User: The target is a DUF3284 domain-containing protein from Nosocomiicoccus: MKLQLYFHNKELELLPETFFEYLSSDETLIDSIEGLSAIKYVSESKDLRREGTKFQITFNGQTYLGKVTKHVENRRLEFTIYGFDFLLHTMINVVPVESRSELVISSDVETSNFGTYLRFLGRKLFVTQQFNNILKPLY

The starting design is a 79-residue minibinder: SIDELFDALEEEADKISDSPEGKIQKRNIKERIDFLKDKVELDNTETLEDVKKVAKEFLGENSKTGKYVYDKLVEILNQ

Backbone model:
Amino acid sequence: MKLQLYFHNKELELLPETFFEYLSSDETLIDSIEGLSAIKYVSESKDLRREGTKFQITFNGQTYLGKVTKHVENRRLEFTIYGFDFLLHTMINVVPVESRSELVISSDVETSNFGTYLRFLGRKLFVTQQFNNILKPLY
Amino acid sequence: SIDELFDALEEEADKISDSPEGKIQKRNIKERIDFLKDKVELDNTETLEDVKKVAKEFLGENSKTGKYVYDKLVEILNQ
């Protein structure tokens, strides 16, 4: 079972490089996402966007493993968050359009547990709010 | 024997059923095992006791997949 939690497709008044520089700040992400309190990495020296990078987040007192599954510099970032019985997939794509860019974000959950599916279904509006909080300073 | 420990952890994960729920749980637990293995290698951990310490500190008690891996690791070490 897959459930779309978020979809965004809007023009962004920033170049792709500036957008991805904004996303490079863990402090900004922690400040913008309600419930997110920590991000940890395996390595002390890291490229947060390199494909295969593994990280751990603390969200509402629970820790989740994450992995960057695709990275194209200043264009595309994909990552997966691993729960016990679910996967959360997020894709971010930024295409330059003249002096601006087109921003596409999608986030989906995959689970085989109906209870987990229903919990995410009931949380779609909160997920949308979290993404909107991240994007707000850019618009 | 560290390699044997991680092989045993993977074998324990393989015992999880291939039901639709079990497939997701198995995948996610294997990713957690790999996460620990990467940390053990980065830290140049040389003894099984030190692997246990790294696992306790690094996996965290507030993660279901982390707790599963840690508990199985302790079980294997006690054999």

Where do they meet?

Advisor: The binder's helix 2 lies across the target's strands, from Val42 and Lys54 past Gln56, Leu65 and Tyr82 to the loops holding Phe84 and Ser112. Helix 3, the following loop and helix 4 add further contacts. Every structure and outcome here is inferred by computation, not measured.

User: How should the candidate with Ile24 to Met rank against the starting design?

Advisor: Below it in predicted binding. In helix 2, Ile24 packs against the target's Asp85, Phe86 and Thr111. The longer, more flexible Met keeps these and reaches Glu110, so the contacts don't explain the decline. Ile stays.

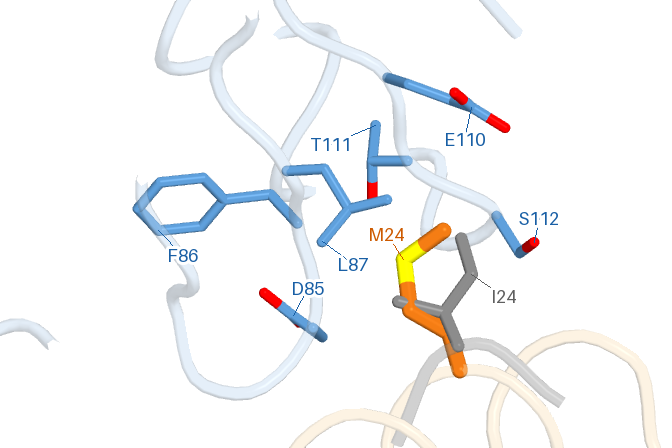
Ile24 to Met near the target's Asp85, Phe86, Glu110 and Thr111, with the old side chain gray, the new one orange and target residues blue. Dashes in these pictures mark polar contacts in a single prediction; the description keeps to bonds found in a majority of the models.

User: Should Gln25 to Ile go into an affinity-maturation round?

Advisor: Yes; it is predicted to boost binding and becomes the running best. Gln25, in helix 2, rests against the target's Phe84. Ile touches both Phe84 and Asp85, and the binder's Asn28 gains a hydrogen bond to the Phe84 backbone. A hydrophobic side chain probably suits that aromatic ring better than an amide does.

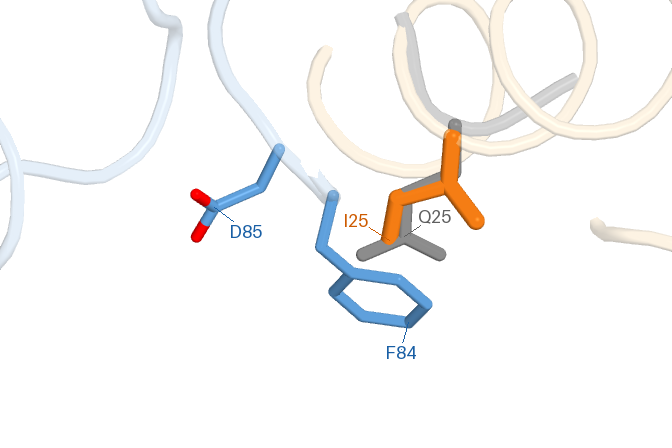
Gln25 to Ile beside the target's Phe84 and Asp85.

User: With Arg32 to Tyr and Thr65 to Tyr, would binding be weaker or stronger?

Advisor: Far weaker, by prediction. In helix 2, Tyr32 trades arginine's hydrogen bond to the target's Gln56 for packing and a backbone bond at Leu65. In helix 4, Tyr65 keeps threonine's contact with the target's Phe84 and adds backbone bonds from Gly83 to Asp85, while the binder's Asn28 loses its Phe84 bond. The new bonds may not repay the old, but neither edit can be blamed separately.

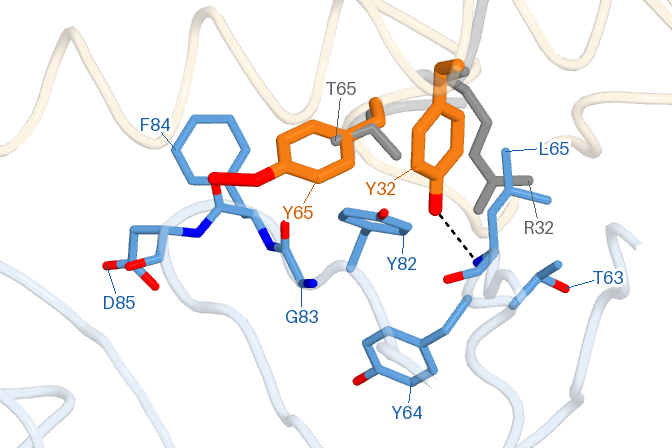
Arg32 to Tyr and Thr65 to Tyr near the target's Leu65, Gly83, Phe84 and Asp85.

User: Is Pro20 to Gly with Ile25 to Arg enhancing, neutral or detrimental?

Advisor: Strongly detrimental to predicted affinity. Pro and Gly alike only graze the target's Ser112. Arg25 keeps the target's Phe84 but loses Asp85, and the binder's Asn28 again loses its Phe84 bond. Glycine could loosen helix 2, or a charge could fit poorly where Ile sits; the pair leaves this open.

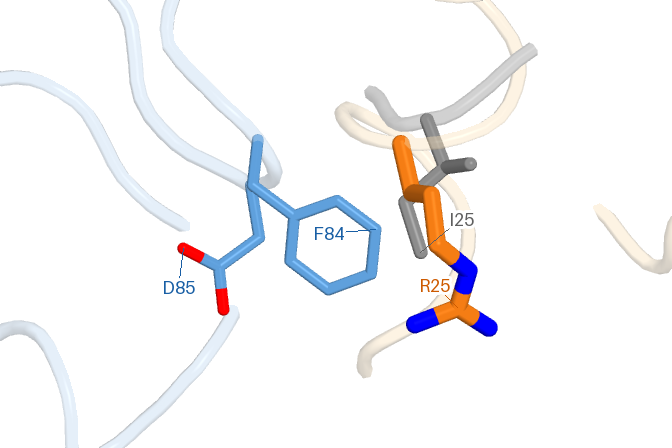
Ile25 to Arg beside the target's Phe84 and Asp85.

User: True or false: with Asn62 to Glu, the binder no longer binds as well as the running best.

Advisor: True; it is predicted to bind less well. Asn62, in the loop before helix 4, forms a backbone-to-backbone hydrogen bond with the target's Thr63. Glu loses this and lies against the target's Gln62. Asparagine readily adopts unusual turn shapes, so it may hold the loop in position.

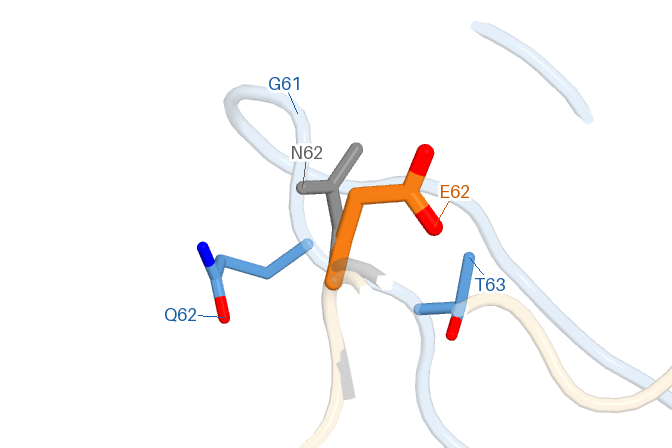
Asn62 to Glu near the target's Gly61, Gln62 and Thr63.

User: Where does Lys64 to Val rank against the running best?

Advisor: Far below it in predicted binding. Both side chains touch the target's Phe84 from helix 4, so the contacts don't account for the drop. Possibly the short, branched Val covers the ring less well or suits the helix poorly.

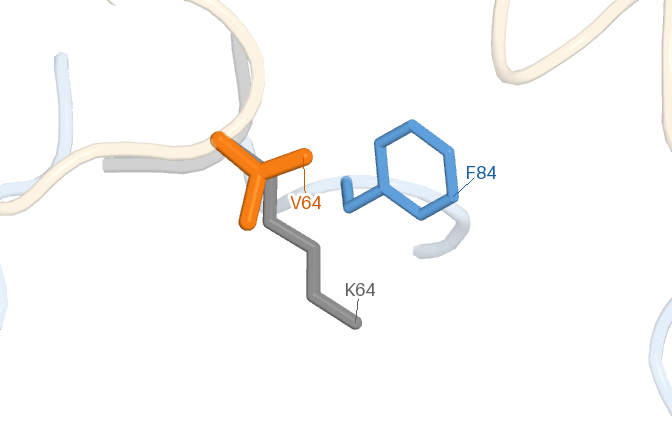
Lys64 to Val beside the target's Phe84.

User: Does Pro20 to Ile belong in a maturation round?

Advisor: No; it is expected to undermine binding. Where Pro just brushes the target's Ser112, the Ile backbone makes a hydrogen bond to it, so the contacts offer no clear cause. Proline's rigidity may help set the beginning of helix 2.

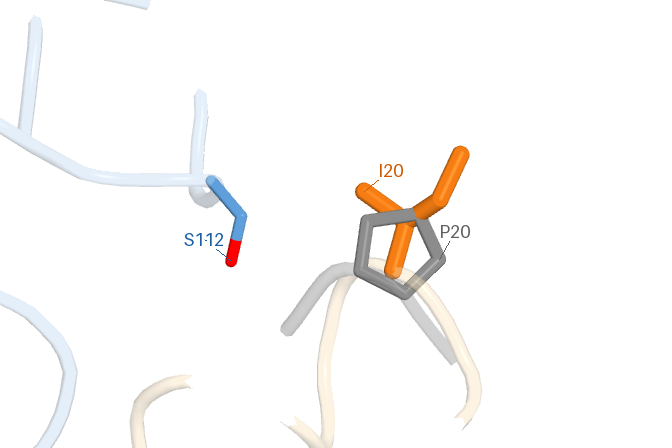
Pro20 to Ile beside the target's Ser112.

User: Would Lys64 to Arg with Thr65 to Arg weaken or strengthen binding?

Advisor: Most likely weaken it greatly, the predictions say. Both positions still touch the target's Phe84, and Arg65 adds a bond to its backbone. However, the binder's Glu21 loses its hydrogen bond to the target's Asn113, and its Ile24 loses the target's Ser112. The added bulk may nudge helix 2, though neither edit is isolated.

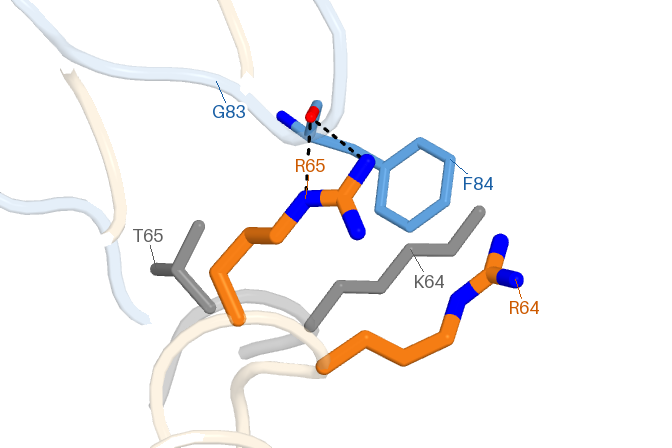
Lys64 to Arg and Thr65 to Arg near the target's Gly83 and Phe84.

User: How would you classify Asn62 to Leu?

Advisor: As severely detrimental to predicted affinity. Like Glu, Leu loses the backbone bond to the target's Thr63, and it scarcely reaches Phe84. The binder's Lys64 and Thr65 also leave that ring, and its Arg32 releases the target's Gln56. Both replacements fit the idea that Asn organizes this loop.

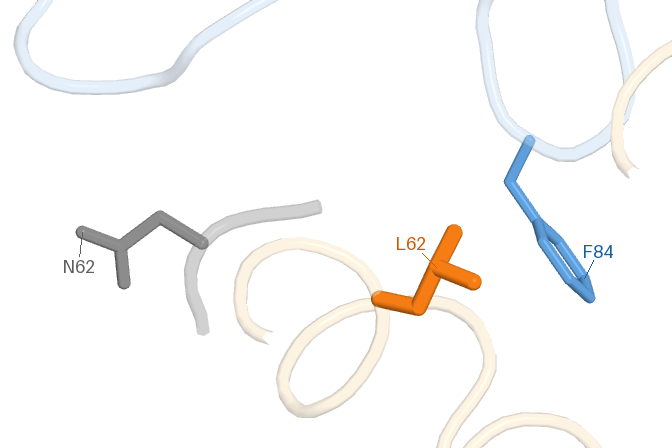
Asn62 to Leu near the target's Phe84, with the old binder overlaid on the new pose.

User: True or false: Ile24 to Ala binds less well than the running best.

Advisor: True, as modelled. Ile24 nestles against the target's Asp85, Phe86, Thr111 and Ser112, whereas Ala makes only glancing contact with Phe84 and Asp85. A methyl group is probably too small to fill this space.

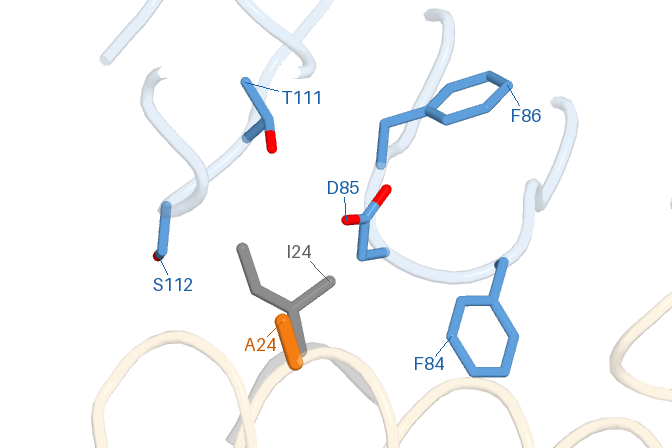
Ile24 to Ala near the target's Phe84, Asp85, Phe86, Thr111 and Ser112.

User: How should Ile24 to Met with Phe35 to Glu be ranked?

Advisor: Far below the running best in predicted binding. Met24 trades the target's Ser112 for Leu87 and Glu110. Phe35, in helix 2, covers the target's Val42, Lys54, Gln56 and Leu65. Glu loses Lys54 and bonds to Gln56, which the binder's Arg32 lets go. A charge against Val42 and Leu65 is plausibly costly, but Glu35 is not tested alone.

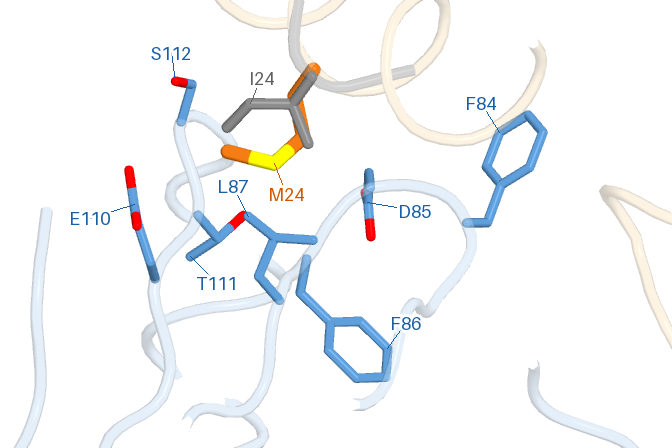
Ile24 to Met near the target's Asp85, Phe86, Leu87, Glu110 and Thr111.

User: Should Ile24 to Met with Leu42 to Lys go into a maturation round?

Advisor: Yes; the pair is predicted to boost binding and becomes the running best, keeping Ile25. Met24 again trades the target's Ser112 for Leu87 and Glu110. In helix 2, Leu42 touches the target's Glu44, while Lys lies along Val42 and Ser43. The binder's Asp38 also gains the target's Val42, and its Phe58 gains Tyr41. Lysine may suit this edge by packing its stem while its charge stays in water. Still, Met24 alone is tested only with Gln25, so neither edit earns sole credit.

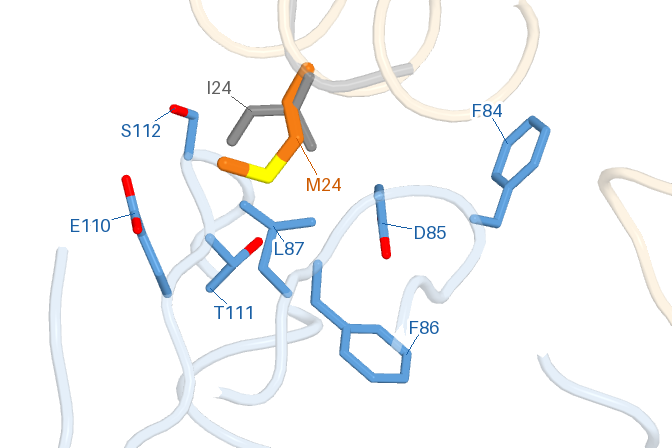
Ile24 to Met among the target's Asp85, Phe86, Leu87, Glu110 and Thr111.

User: Would Thr65 to Val bind weaker than this running best, or stronger?

Advisor: Weaker, by prediction. Both residues touch the target's Phe84, and the contacts show no cause. Since the two are similar in shape, threonine's hydroxyl may matter, perhaps within the binder itself.

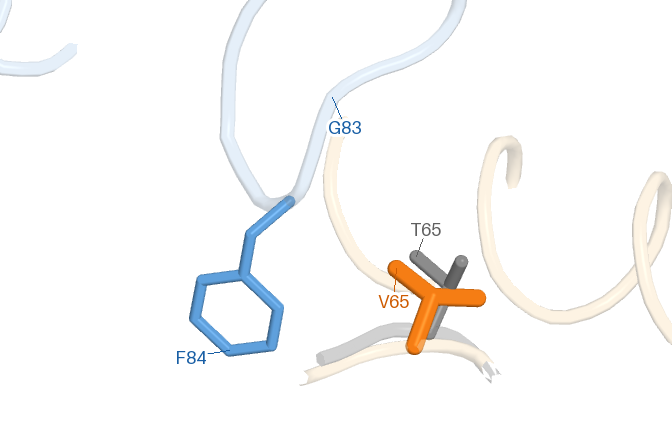
Thr65 to Val near the target's Gly83 and Phe84.

User: Is Arg32 to Lys enhancing, neutral or detrimental?

Advisor: Highly detrimental to predicted affinity. Arg32 hydrogen-bonds to the target's Gln56 and lies against Leu65; Lys hardly touches Leu65 and Tyr82. The binder's Asn62 also loses its backbone bond to the target's Thr63. The charge is unchanged, which points to arginine's reach and flat, hydrogen-bonding tip.

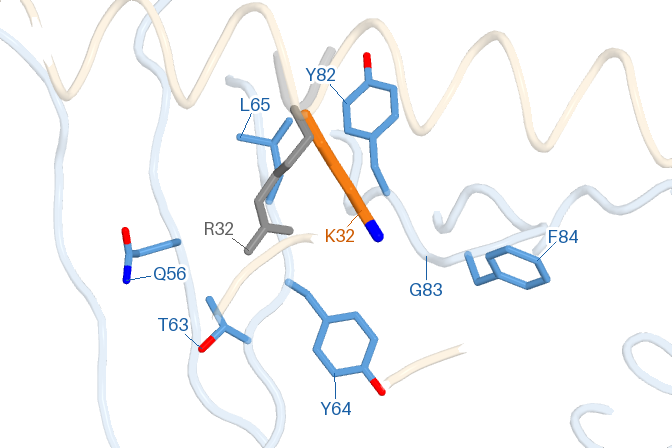
Arg32 to Lys near the target's Gln56, Leu65 and Tyr82.

User: True or false: with Arg32 to Phe, binding falls short of the running best.

Advisor: True; predicted binding is much poorer. Phe keeps the target's Leu65 but cannot hydrogen-bond to Gln56. The binder shifts, its Asn28 leaving the target's Tyr82 and its Lys42 leaving Ser43. Packing alone seems insufficient at position 32.

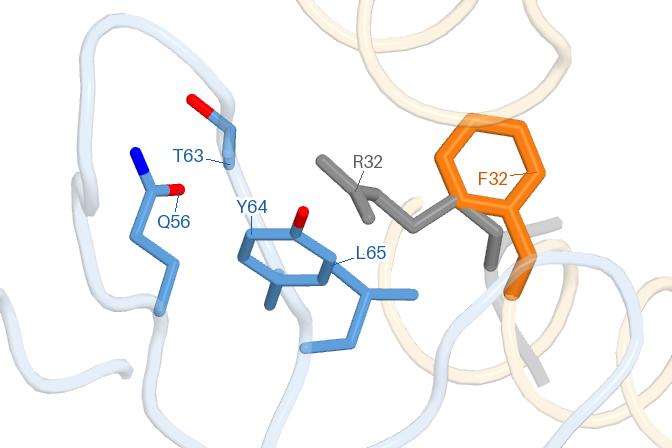
Arg32 to Phe near the target's Gln56 and Leu65.

User: Where does the candidate with Asn28 to Lys and Arg32 to Leu rank?

Advisor: Far below the running best in predicted binding. In helix 2, Asn28 packs against the target's Tyr82 and bonds to the backbone of Gly83, Phe84 and Phe86, while Arg32 holds Gln56. The candidate has no reliable placement, so its contacts can't be read. Removing both polar anchors together may be responsible.

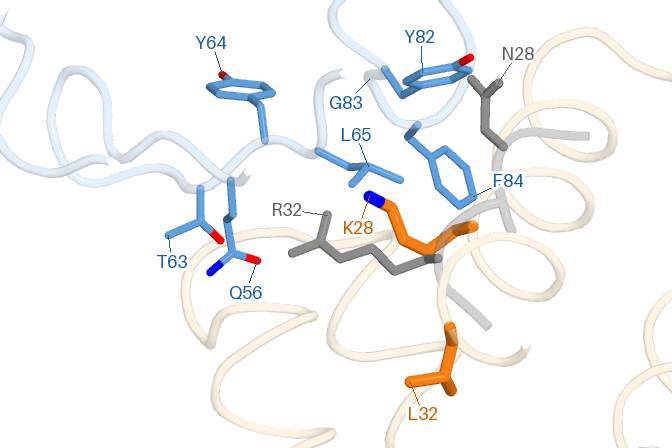
Asn28 to Lys and Arg32 to Leu, overlaid on the earlier design's pose, near the target's Gln56, Leu65, Tyr82 and Phe84.

User: Should Asn28 to Ile with Phe58 to Met enter a maturation round?

Advisor: No; the pair is expected to undermine binding. Ile28 touches the target's Tyr82, Asp85 and Leu87 but cannot make asparagine's bonds to the loop. In helix 3, Met58 keeps the backbone bond to the target's Gln56 but loses phenylalanine's packing against Tyr41 and Val42. Either loss could explain the result.

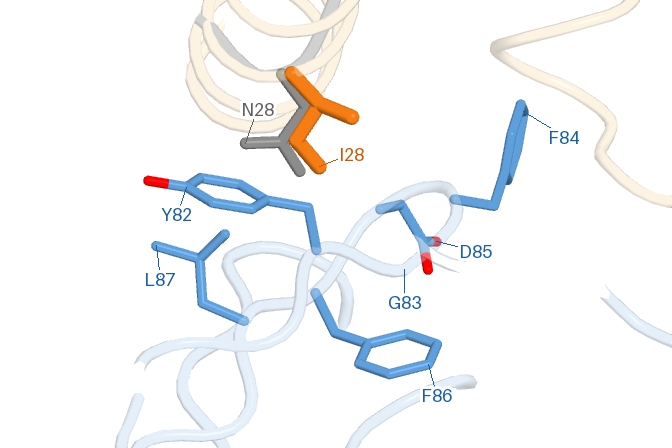
Asn28 to Ile near the target's Tyr82, Gly83, Phe84, Phe86 and Leu87.

User: Which design is best overall?

Advisor: The one carrying Ile24 to Met, Gln25 to Ile and Leu42 to Lys. Its interface is confidently modelled, and its predicted binding is far better than the start's.

Its sequence is: SIDELFDALEEEADKISDSPEGKMIKRNIKERIDFLKDKVEKDNTETLEDVKKVAKEFLGENSKTGKYVYDKLVEILNQ

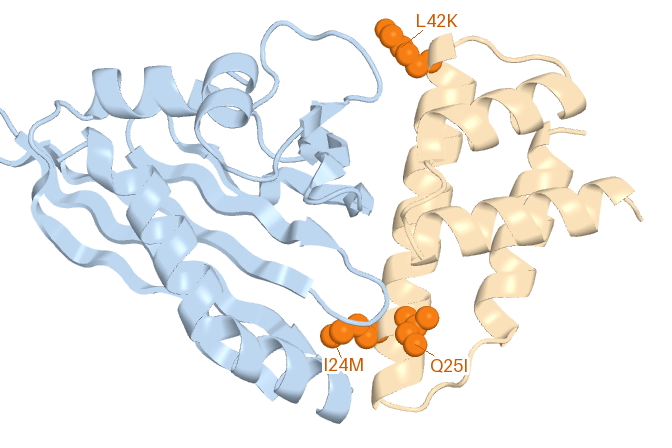
The whole final complex, with the target pale blue, the binder pale orange and side chains that differ from the start as orange spheres.

User: What does this target want from a binder?

Advisor: The predictions favor a helix that combines hydrophobic packing with specific polar anchors. On the binder, they favor Ile25 against the target's Phe84, a sizeable hydrophobic residue at 24 by Phe86, and Arg32 reaching Gln56. Met24 improves the design only in company with Lys42, which lies along the target's Val42 and Ser43.

They also favor keeping the binder's Pro20, Asn62 for the backbone pairing with the target's Thr63, and Lys64 and Thr65 against Phe84. The case for the binder's Asn28 at the target's loop backbone, and its Phe35 and Phe58 around Val42, rests on contacts and paired edits. The binder's Glu31 and Asp38 form salt bridges with the target's Lys67 and Lys54 but are untested.

The predictions disfavor shrinking position 24, replacing Arg32 even with Lys, and putting Glu or Leu at 62 or Val at 64 or 65. They also caution against choosing an edit just because it adds contacts, since several candidates gain some and still rank lower.